# Recognition of a lupin self-incompatibility S1 protein by a minibinder

The target was the plant self-incompatibility S1 protein of Lupinus albus, or possibly one domain of it. Its site combined a leucine-rich helix, a loop and the neighboring strands.

Target sequence: MCSSNKGRVLLLLLVLACLNSSPNHEAEAINILSIVIHNNLPSGSQFYFTSDLVKDKYFLQPGQTFGKLANFEARDCTMVYNYVCAKLFLYDPKTDSGHNKVFWSVRKDGIYRSWDDSNWEKKTGWDSTC

Starting binder, with three helices and 90 residues: RLSRFEDFVFFFKRILKLLDDDDEDVREIFEELFEEFERKFDEYIDDTTITTLDDEEFRRDERQTERELRALFRRFLRRLLRRLRRRRRQ

All structures were modeled, so every effect on binding is a prediction rather than a measurement. Each variant was compared with the template, the best design up to that point. Mutations always refer to the binder.

## Variant 1

D23->Y + T48->Y + F58->E was computed to be strongly unfavorable, with no reliable binding mode. In the template, D23 touched target S4, T48 hydrogen-bonded to target K68, and F58 covered target S34, V36 and G67 through L69. A carboxylate probably suited that largely nonpolar patch poorly, though its effect was not isolated.

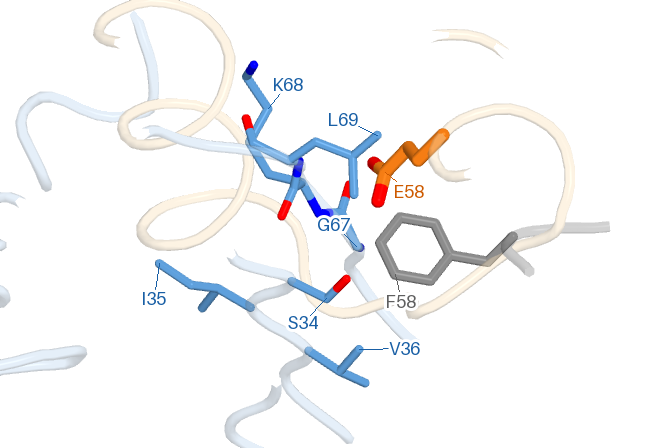
F58->E overlaid on the template pose near target S34, V36 and L69, with the old side chain gray, the new one orange and target residues blue. Only one of the repeated predictions is pictured each time, with dashes for its possible hydrogen bonds; the description keeps to bonds found in a majority of the models.

## Variant 2

I45->V + I50->L + E66->Q was computed to be neutral. The smaller V45 kept target A70 but lost I32, K68 and N71, while L50 only grazed the strand. Binder Q66 gained hydrogen bonds to the target loop from I30 to I32, perhaps compensating. The template was retained.

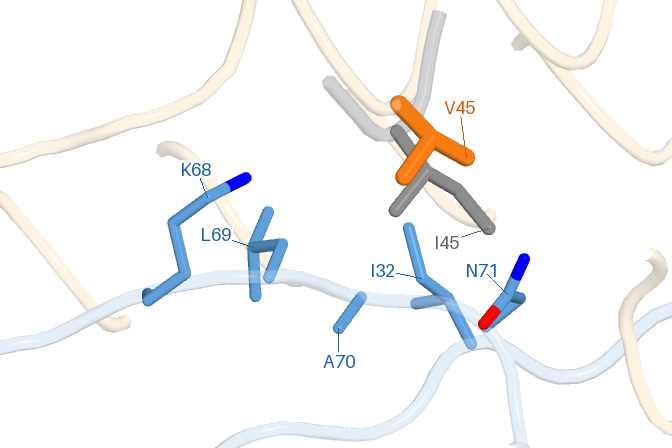
I45->V beside target I32, A70 and N71.

## Variant 3

For F5->G + D25->G + E62->D, the computed effect was very unfavorable, and the binder could not be placed with confidence. F5 had rested against target I30, while D25 and E62 formed salt bridges with target R8 and K101. Glycines may have loosened the helices, and aspartate may have been too short for K101.

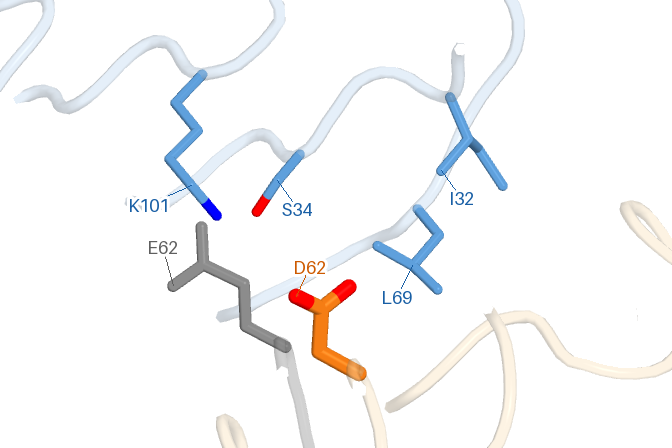
E62->D near target L69 and K101.

## Variant 4

L2->N + T49->W + R59->Y was computed to be highly unfavorable, leaving the pose uncertain. L2 had touched target N31, T49 had skimmed target G67 and K68, and R59 had faced the like charge of target K101. These modest contacts did not explain the result.

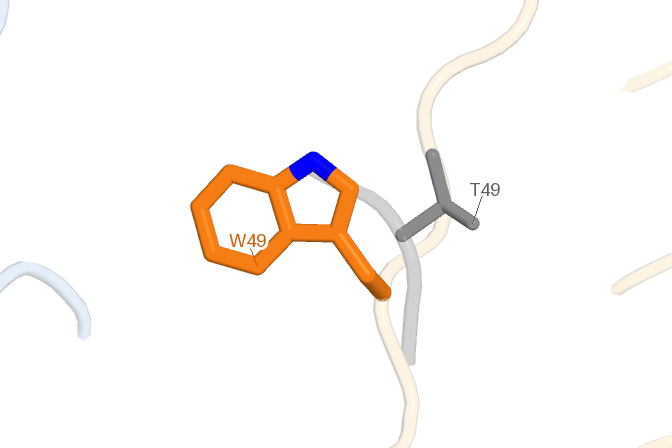
T49->W overlaid on the template pose, with no target residue close enough to draw.

## Variant 5

L2->F + F12->H made little computed difference, and the template stood. Binder position 2 moved from target N31 to C18, the former partner of F12, while H12 made no lasting contact. One aromatic ring may have substituted for another.

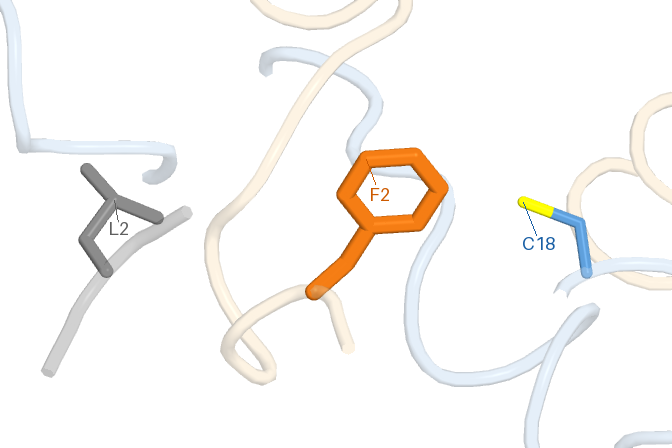
L2->F near target C18, with the template overlaid on the variant pose.

## Variant 6

R70->A + F73->Y was computed to be neutral and was not kept. Binder position 70 shifted from target I30 to A29. Y73 still lay against target I30, suggesting that the ring tolerated an added hydroxyl.

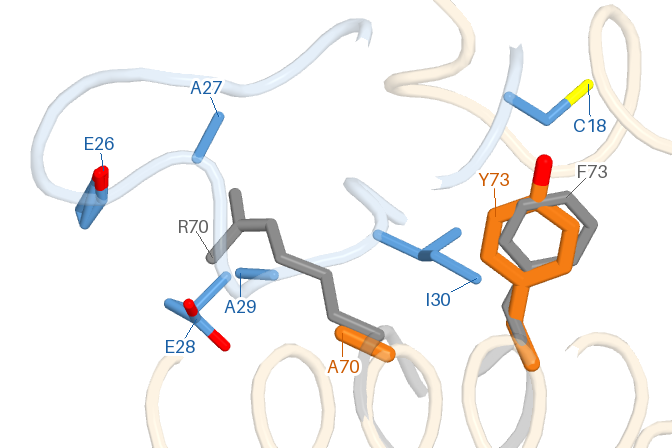
R70->A + F73->Y near target C18, A29 and I30.

## Variant 7

With F5->Y + R85->A, predicted binding was essentially unchanged, as was the template. Y5 lost the backbone hydrogen bond to target A29 and only brushed I30, while A85 largely withdrew from target L12. Neither original contact appeared indispensable.

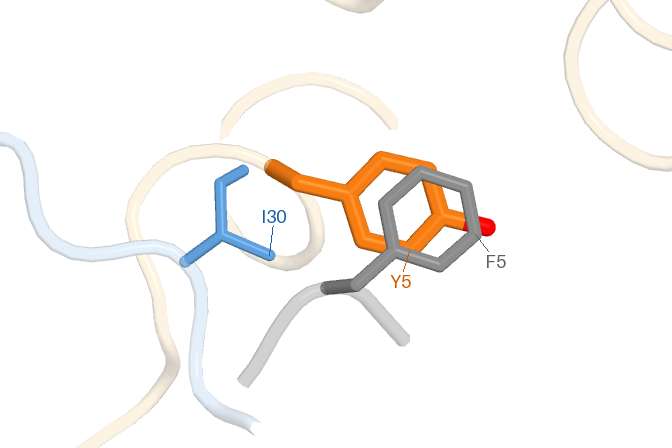
F5->Y beside target I30, with the template overlaid on the variant pose.

## Variant 8

E62->L + R70->V + L84->I was computed to be severely unfavorable, with no dependable pose. Leucine could not reproduce the salt bridge from E62 to target K101. Beta-branched residues, which are less suited to helices, also replaced R70 beside target I30 and L84 beside target L11 and L12. Any of these mutations could have contributed.

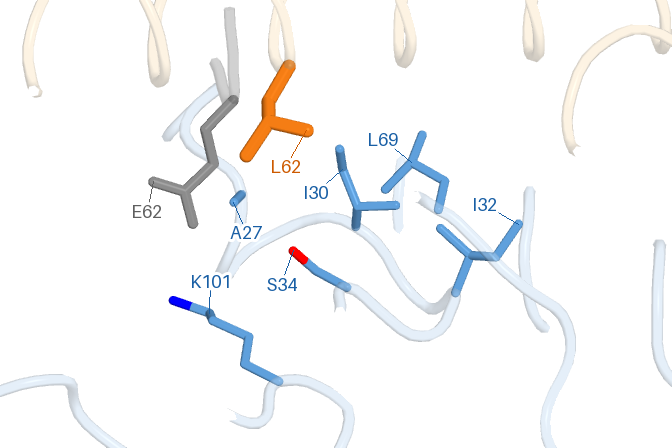
E62->L near target I32, L69 and K101.

## Variant 9

D42->G + L53->N was computed to be favorable and became the template. G42 gave up only a marginal contact with target N71. N53 preserved the backbone pairing with target T65, added a hydrogen bond to that backbone and met Q64. A small polar group plausibly suited this strand edge, although binder R4 also gained a salt bridge with target E28.

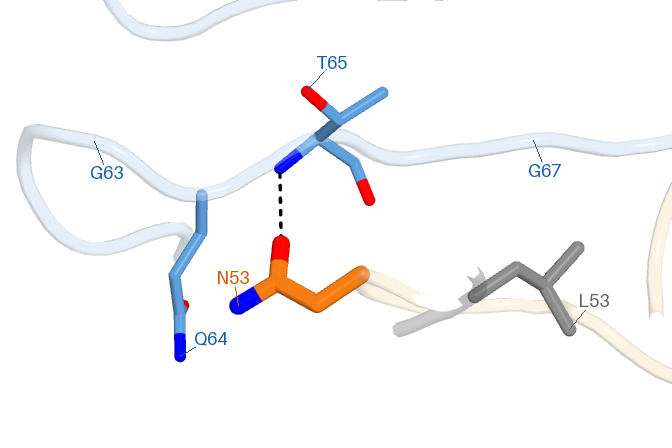
L53->N beside target Q64 and T65.

## Variant 10

S3->L + I45->L proved unfavorable in the computation and was set aside. L3 replaced its packing against target N31 with a backbone hydrogen bond, and L45 exchanged target N71 for L69. The pose shifted, breaking the salt bridge from binder R4 to target E28 and the backbone bond from binder T48 to target K68.

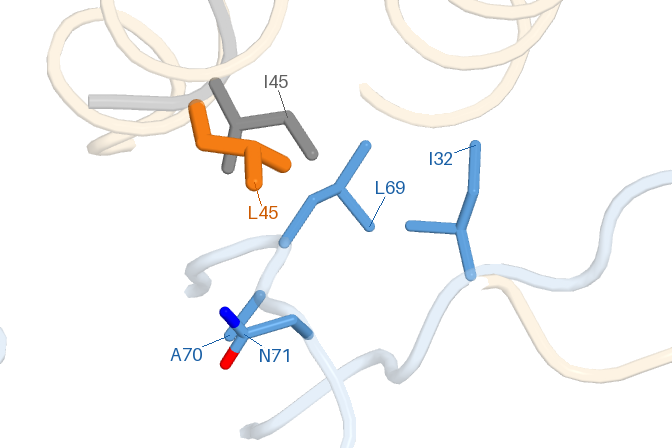
I45->L among target I32, L69, A70 and N71.

## Variant 11

S3->L + T52->Q was computed to be unfavorable, so the template remained. L3 bonded to the backbone of target A29 and N31. Q52 paired with target T65 but lost the hydrogen bond to Y58 and the contact with Q64. Binder R4 again lost target E28, hinting that the shared L3 rearranged the binder's N terminus.

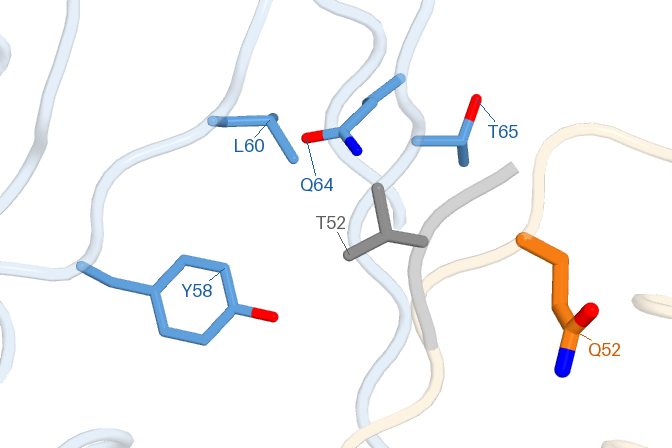
T52->Q near target Y58, Q64 and T65.

## Variant 12

The computed outcome of D23->N + N53->R + F73->S was strongly unfavorable, with the complex poorly defined. The mutations removed a negative charge near target R8, the short amide bonded to target T65, and the ring against target I30. Their separate costs remained unknown.

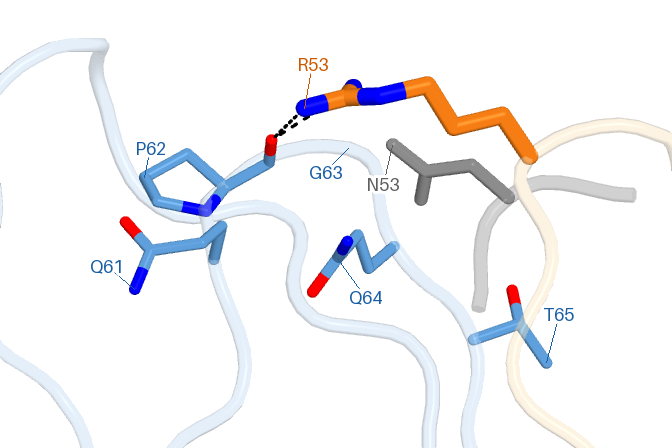
N53->R near target Q64 and T65.

## Variant 13

D46->S + L84->A was computed to be very unfavorable and gave no credible pose. D46 had only skimmed target K68, whereas L84 had nestled against target L11 and L12. Loss of hydrophobic bulk seemed the likelier cause, and variant 8 had also replaced this leucine.

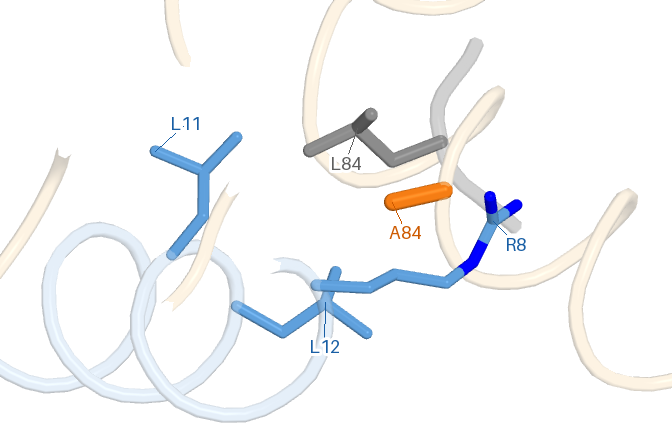
L84->A overlaid on the template pose beside target R8, L11 and L12.

## Variant 14

F12->I + T49->Q + R59->N was computed to be highly unfavorable, leaving the binding mode unresolved. F12 had lain against target L11 and L14, yet its replacement by histidine had been tolerated in variant 5. Binder T49 and R59 had also changed in variant 4, though their peripheral contacts offered no clear explanation.

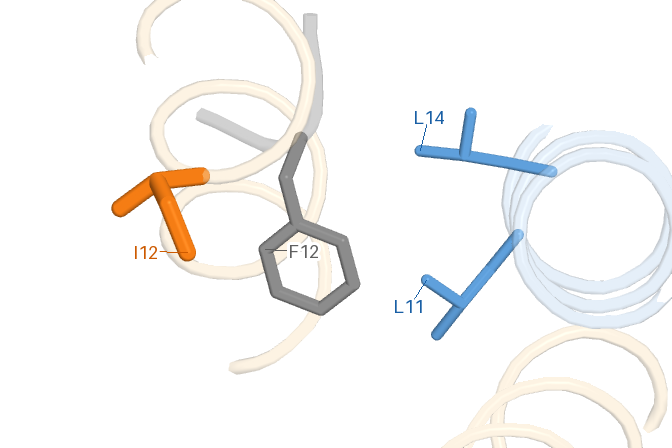
F12->I overlaid on the template pose near target L11 and L14.

## Variant 15

For E6->R + F12->I + F58->V, the computation gave a strongly unfavorable result. R6, replacing a residue that grazed target F72, formed a salt bridge with target E73, but I12 kept only target L14. V58 touched target T65 and left the whole patch that F58 had covered, suggesting that valine was too small.

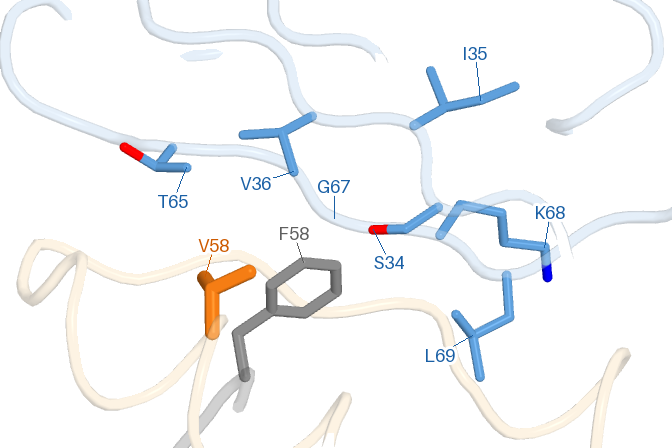
F58->V near target S34, V36, T65 and L69.

## Variant 16

L2->E + I45->L + R70->T was computed to be favorable and was carried forward. Binder position 2 gained only a faint contact with target N31, and position 70 loosened against target A29. L45 kept target K68, A70 and N71 while adding I32 and L69. This fuller hydrophobic fit may have helped, but variant 10 indicated that its value depended on the accompanying mutations.

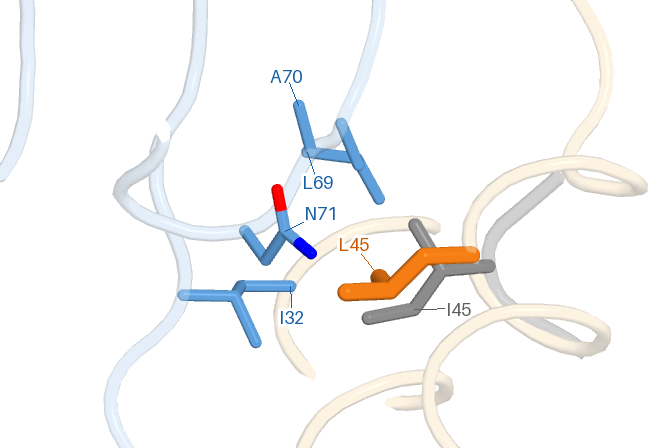
I45->L among target I32, L69, A70 and N71.

## Variant 17

I50->P + N53->D + F73->Y, computed to be favorable, became the new template. P50 retained target Y58, F66 and K68, and its ring may have stiffened the binder loop. D53 kept the pairing with target T65 and added hydrogen bonds to that backbone and to Q64. Y73 eased away from target I30 and had been part of neutral variant 6, so the loop mutations seemed the likelier source of the gain.

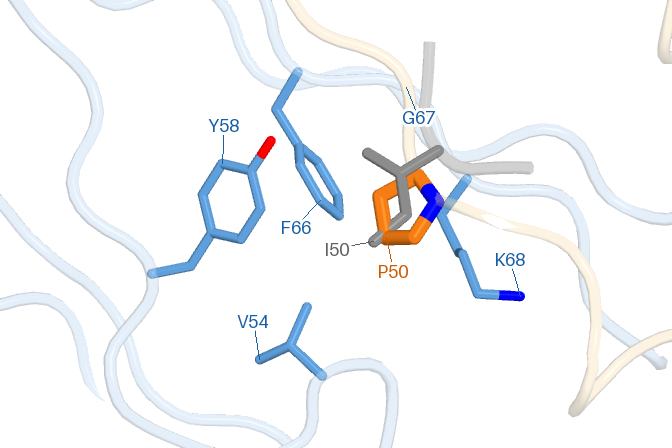
I50->P against target Y58, F66 and K68.

## What the target favored

Variant 17 was the best design, with a confidently modeled interface and predicted binding far more favorable than at the start. It carried L2->E + D42->G + I45->L + I50->P + L53->D + R70->T + F73->Y.

Final binder: RESRFEDFVFFFKRILKLLDDDDEDVREIFEELFEEFERKFGEYLDDTTPTTDDDEEFRRDERQTERELTALYRRFLRRLLRRLRRRRRQ

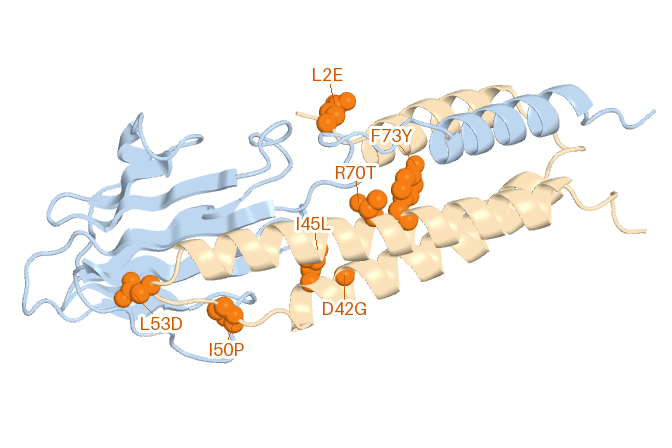
The final complex, with the target pale blue, the binder pale orange and side chains that differ from the start as orange spheres.

The predictions favored a large aromatic at binder position 58, over target V36 and L69, and leucine at 84, against target L11 and L12. Binder F8, F12, L77 and L81 also lined the target's hydrophobic helix, while L45 sat among target I32, L69 and A70. Along the target's strand edge, the preferred loop had proline at 50, threonine at 52 and a short hydrogen-bonding residue at 53. Binder D25 and E62 supplied acidic partners for target R8 and K101.

The predictions disfavored variants that shrank or charged binder F58, replaced L84 or E62, or introduced leucine at 3, isoleucine at 12 or arginine at 53. Those altering binder D23, T49 or R59 also fared poorly, for less evident reasons. Because mutations were always combined, each preference remained an inference.